Designing a minibinder against TehB

On the bacterial tellurite resistance protein TehB, the binder covers a surface made mostly of loops, with a short helix and a few strand residues among them. The surface combines a hydrophobic patch with exposed backbone groups and several basic side chains. The starting binder, a helical protein of 84 residues, meets it mainly through its fourth helix.

Target sequence: MHRVTLPDGLVEGRTTPWFTSDTVPSRLLNDHSTTCWAALRVAAGTVHFTESEGESPRNLVVSAGGDLIIVPHVKHSVSFSDDVEFAITMYVTPGNDTSLDQPAFADD

Starting binder sequence: RRRIRELFDALSSSPRLEEFLERAARRFAEFGGSYRWYEEFLEEEVREVLRSLDEEEQERTREPIFWEVEFSFQDELAEEEAAQ

Folding the sequences together gives this model.
Amino acid sequence: MHRVTLPDGLVEGRTTPWFTSDTVPSRLLNDHSTTCWAALRVAAGTVHFTESEGESPRNLVVSAGGDLIIVPHVKHSVSFSDDVEFAITMYVTPGNDTSLDQPAFADD
Amino acid sequence: RRRIRELFDALSSSPRLEEFLERAARRFAEFGGSYRWYEEFLEEEVREVLRSLDEEEQERTREPIFWEVEFSFQDELAEEEAAQ
């Protein structure tokens, strides 16, 4: 089994809030994909990450302190323990980076 | 929490969410995939959807709803790019 790593040359884009079982967007629980590379980091509990396509679909279990890399255009879904806390950081090419233009949302 | 899920369920059944996703996909393609205008667009659309709530509830729910729409939109874009 090959470990997936971020390609060189990407910069950090947006990071989601720390999601809990009550705040995880429902789209993540269903088979979906992204246009960009991302990293999912787990602060508490456990995340089960399942790819549904690709030549070697991954099935990963990540506990607190761990992370995983999300590959663009590869369908996947997550499930998790009741006590989960995790966040996702998107990685983008320079020039598509919005990290300097933080959204005006409250940081409640 | 339970209110955020209820708001998303209302949004999910609203033609405004589907219409929003279609507009967002077209605008994203027009600007060459720039996240900058995309985020401003999403923030405005989320704010409008939440307009009927009082100000305190809007502040509490805005970010969770934004990320629900964001991941739905990303899935839509990824499927369109894969089809090309």

All structures here are predictions, and every change in binding comes from a computational assessment of those structures, not from measurement. Each candidate is compared with the parent, the best design up to that point.

The first candidate carries Q74→E in helix 4 of the binder and is predicted to bind much worse. Q74 hydrogen bonds to target T35, including its backbone, whereas the glutamate variant has no reliable placement on TehB. An amide can both donate and accept hydrogen bonds, but a carboxylate only accepts them, so the site may need a donor or tolerate charge poorly.

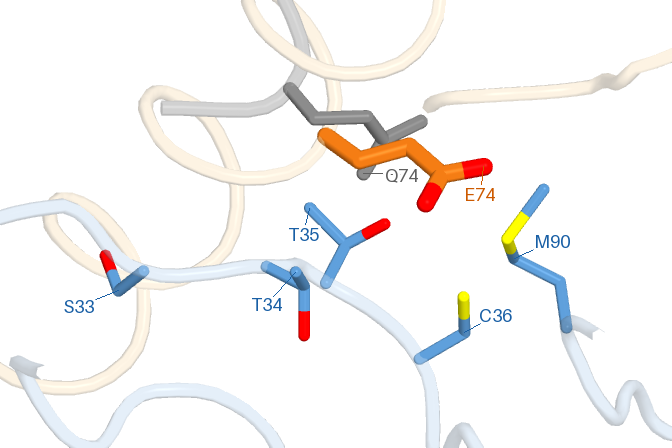
Q74→E overlaid on the parent's pose near target T35, with the old side chain gray, the new one orange and target residues blue. These views use one predicted model apiece and draw its polar contacts as dashes; the text goes by what most predictions agree on, which may be fewer bonds.

W67→D, also in helix 4, is predicted to diminish binding sharply. The tryptophan lies against target R14, T15, T16, P17, F19 and M90. With aspartate, the complex cannot be modelled with confidence. A small charged group is probably a poor substitute for a broad ring on this largely nonpolar patch.

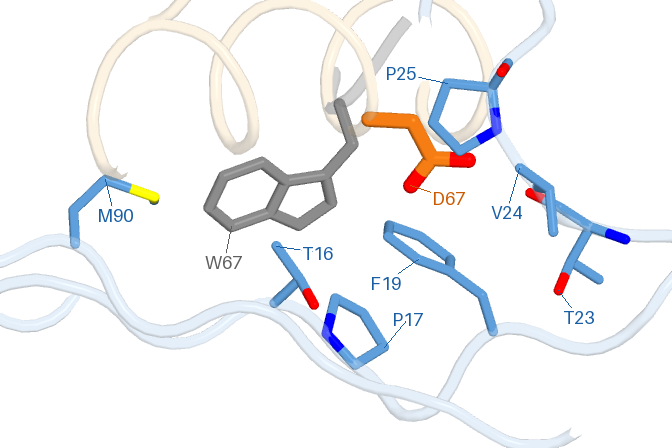
W67→D overlaid on the parent's pose beside target T16, P17, F19 and M90.

A candidate combining S72→Y, Q74→T and E79→V scores far below the parent in predicted binding. In the parent, S72 grazes target R27, Q74 bonds to T35, and E79 forms a salt bridge with target K75. The variant's position is uncertain. Threonine may be too short to reach T35, and valine cannot pair with lysine, but the effects cannot be separated.

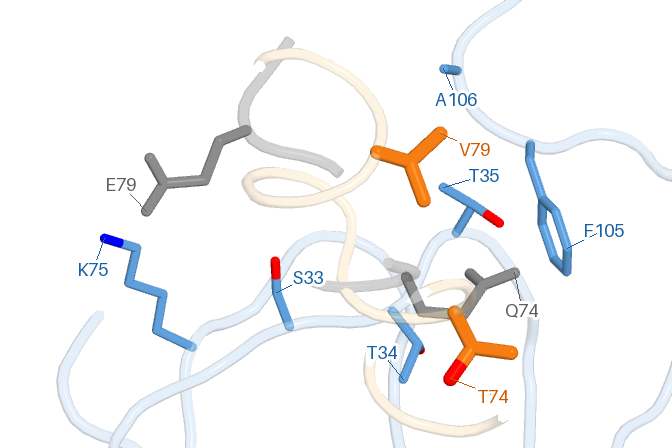
Q74→T and E79→V with target S33, T34, T35 and K75.

With E59→D, Q74→R and E79→L, again all in helix 4, the modelled interaction gets much weaker. E59 has no consistent partner on the target, but the other replacements alter the same links to T35 and K75, and no dependable pose emerges. Arginine can donate hydrogen bonds, yet it is longer than glutamine and charged. Any of these replacements could contribute.

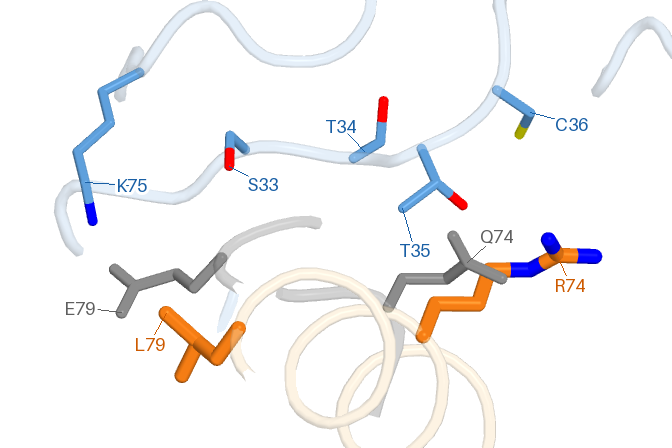
Q74→R and E79→L near target T35, C36 and K75.

Predicted binding is far weaker for the combination of E43→R in helix 3 with E68→Y and A82→N in helix 4. Neither E43 nor A82 regularly touches TehB. E68, however, rests against target P25 and S26 and hydrogen bonds to S26 and the backbone of S26 and R27. That makes it the natural suspect, although this candidate, whose placement is unresolved, cannot settle the matter.

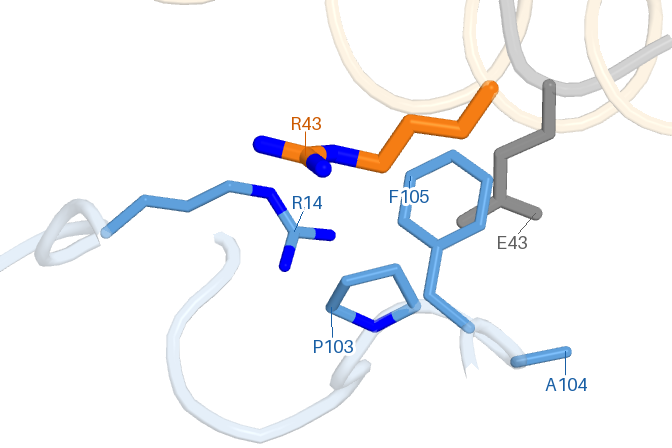
E43→R overlaid on the parent's pose near target R14, P103, A104 and F105.

E68→K alone is predicted to bind much worse and gives no trustworthy pose. Target S26 and R27 begin a short helix, where exposed backbone NH groups typically welcome a carboxylate. Lysine cannot accept their hydrogen bonds, and it brings positive charge close to R27.

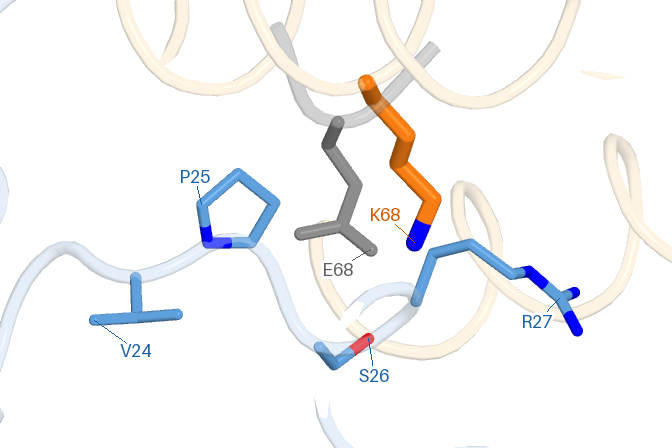
E68→K overlaid on the parent's pose beside target P25, S26 and R27.

The replacement E68→A is also predicted to diminish binding, though less severely, and again the binder's position is uncertain. Alanine removes the hydrogen bonds without adding bulk or charge, which suggests that the glutamate makes a contribution of its own.

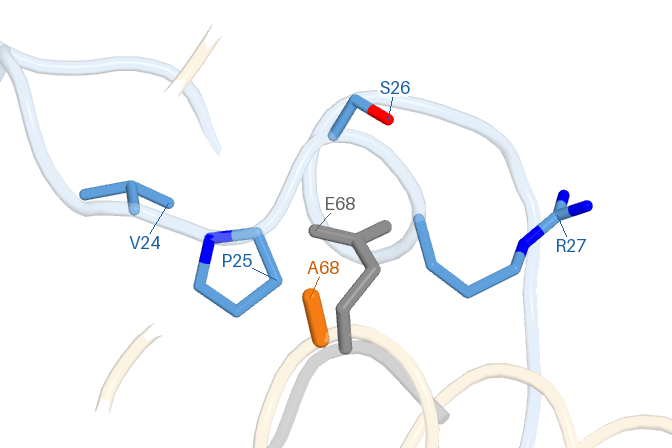
E68→A beside target V24, P25, S26 and R27.

For E63→H, earlier in helix 4, predicted binding is weaker. E63 leans on target P17, while the histidine variant has no well-defined pose. The ring may fit there less well than a flexible chain, but the contacts offer no firm explanation.

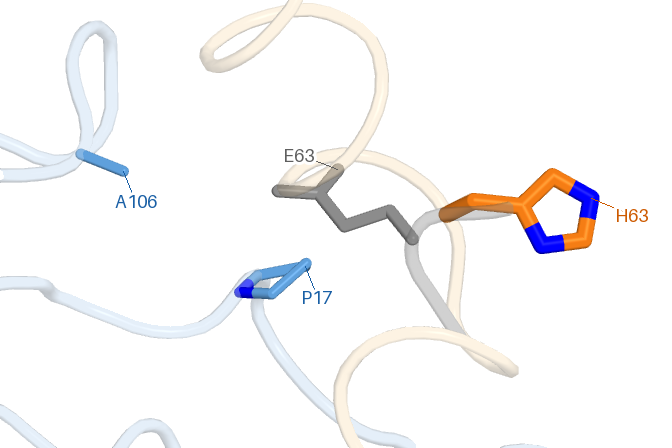
E63→H with target P17 and A106.

E68→Y on its own scores far below the parent in predicted binding and cannot be placed reliably. This replacement is thus enough for a large loss without E43→R or A82→N. Lysine, alanine and tyrosine all lack the carboxylate that meets the target's S26 and R27 backbone, and the larger two may also crowd the site.

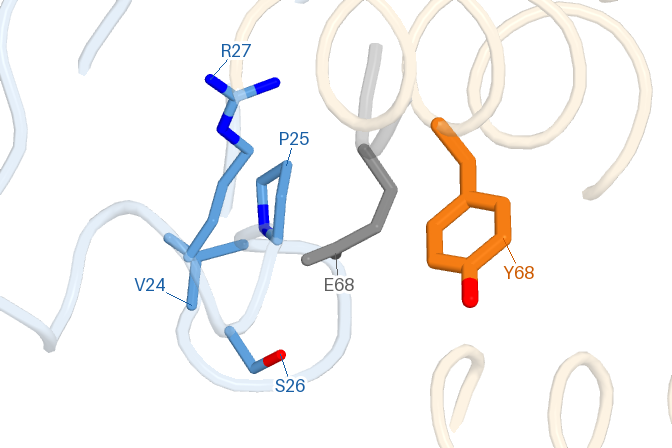
E68→Y beside target V24, P25, S26 and R27.

E40→R, in helix 3, is predicted to boost binding. Neither side chain keeps a contact with TehB, so the interface does not explain the gain. Reversing a charge in this acidic stretch of the binder might ease repulsion within the helix. This candidate becomes the parent.

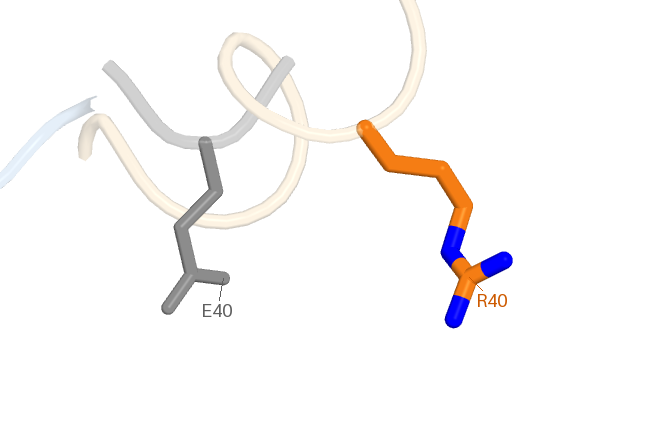
E40→R with the old binder overlaid on the new pose and no target residue close enough to be drawn.

With I4→L in helix 1, the modelled interaction gets stronger. Isoleucine only brushes target D22 and T23, whereas leucine settles against T23. The binder also shifts: its Y35 moves from target L100 to V92, and its E39 makes contact with target R14 through a salt bridge. Leucine branches farther from the backbone and may suit both the helix and this loop better, though the shift could contribute too. The replacement is kept alongside R40.

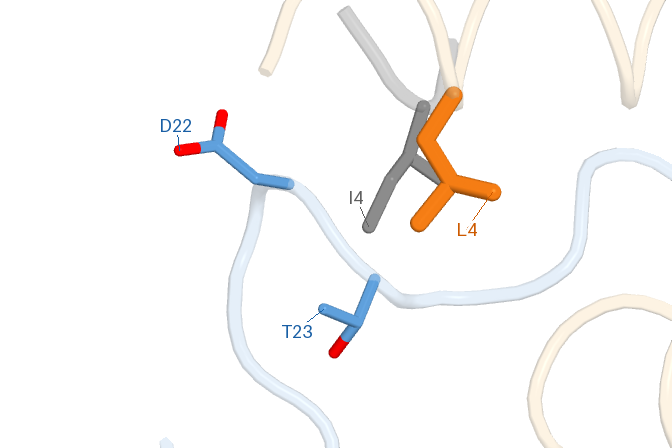
I4→L beside target D22 and T23.

The candidate with F8→L in helix 1, L17→F in helix 2 and D54→P in a loop is predicted to bind better. F8 covers target T23, V24 and P25, while the smaller leucine retains only T23. F17 makes a glancing contact with target R27 that L17 lacks, and position 54 has no regular target contact in either form.

Elsewhere, binder R5 gains a hydrogen bond to the target's D22 backbone and a contact with V24, and the backbone of binder D9 bonds to target S26. Binder F66 and F71 lose their contacts with target R14 and R27, respectively. A smaller residue at position 8 may let helix 1 sit closer, and proline may stiffen the loop, but no replacement can be credited individually. All three pass into the new parent.

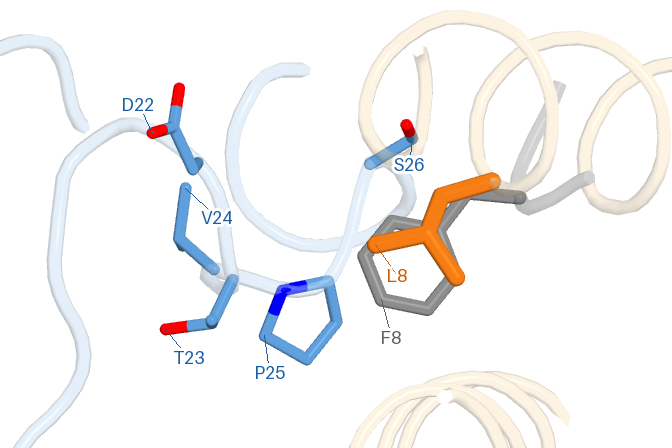
F8→L along target D22, T23, V24, P25 and S26.

On this parent, E43→R alone is predicted to bind worse. The glutamate just reaches target A104 and F105, and arginine lies more fully against F105. The added contact does not account for the loss, although positive charge near target R14 might be unfavorable.

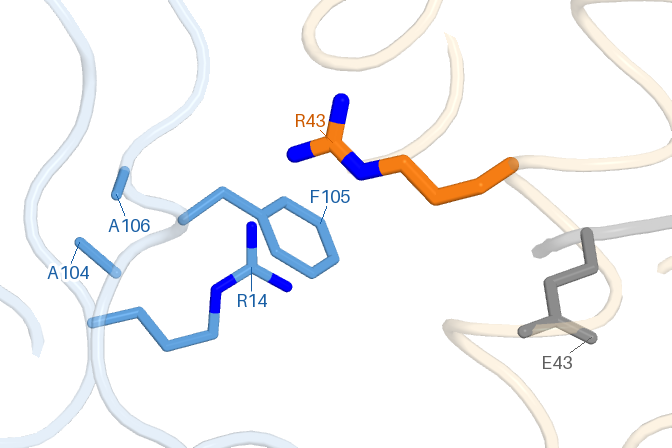
E43→R near target R14, A104, F105 and A106.

Combining E43→R with Q74→E and E79→D leaves predicted binding far weaker, with no credible pose. In the parent these positions lie by target F105, T35 and K75, respectively. The first two replacements have each lowered predicted binding alone, so the result says little about aspartate at position 79.

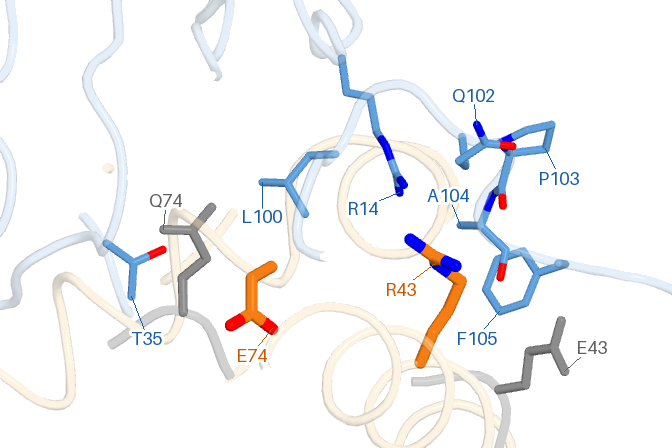
Q74→E and E43→R overlaid on the parent's pose, with target R14, T35 and F105 among the residues drawn.

R47→P in helix 3, together with E70→M and E79→D in helix 4, is predicted to diminish binding greatly. D79 keeps the salt bridge to target K75. M70 loses the one that E70 makes with target R14, although binder F66 regains contact with that arginine. Position 47 has no lasting target contact before or after, but proline tends to disrupt a helix. The lost charge pair and a distorted helix are both plausible causes.

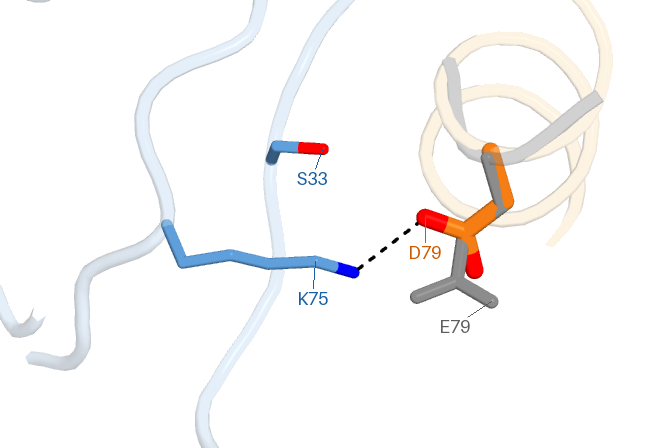
E79→D with target S33 and K75.

S12→R, in helix 1, makes the modelled interaction much weaker. Serine sits at the fringe of target S26 and R27, while arginine hydrogen bonds to the target's V24 backbone. Binder P64 gains contact with target T23 and binder F71 with R27, but the bond from the binder's D9 backbone to S26 disappears. A long, positive side chain may unsettle helix 1 here, at a cost the new contacts do not repay.

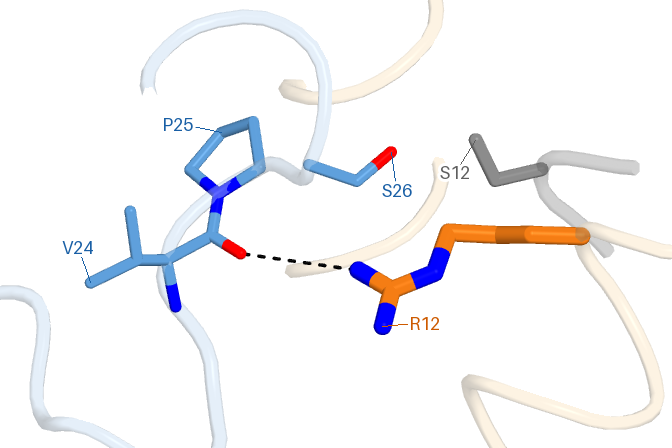
S12→R beside target V24, P25 and S26, with the old binder overlaid on the new pose.

The best design therefore carries I4→L, F8→L, L17→F, E40→R and D54→P. It is predicted to bind far better than the starting design, and its interface is modelled with confidence.

Final binder sequence: RRRLRELLDALSSSPRFEEFLERAARRFAEFGGSYRWYERFLEEEVREVLRSLPEEEQERTREPIFWEVEFSFQDELAEEEAAQ

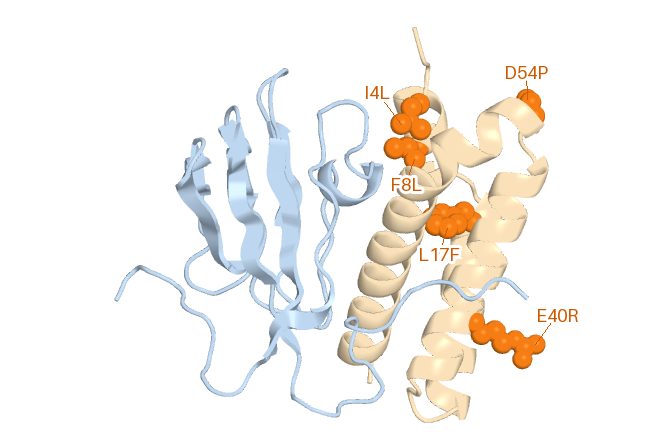
The final complex, with the target pale blue, the binder pale orange and side chains that differ from the start shown as orange spheres.

The predictions favor a binder that keeps helix 4 intact. It needs a large aromatic residue at position 67 for the patch around target P17, F19 and M90, a glutamate at 68 for the S26 and R27 backbone, and a glutamine at 74 for T35. Glutamate is also preferred to histidine at 63. Binder F71 covers more of the hydrophobic patch, while E70, D75 and E79 pair with target R14, R27 and K75, though none of these is tested alone.

In helix 1, the predictions favor leucine at position 4 against target T23 and a small residue at 12, with room for R5 and D9 to bond to the target between S21 and S26. R40 is favored too, as are L8, F17 and P54 as a group. They argue against a small charged residue at 67, loss of the carboxylate at 68, an acid at 74, arginine at 12 or 43 and, less certainly, proline within helix 3.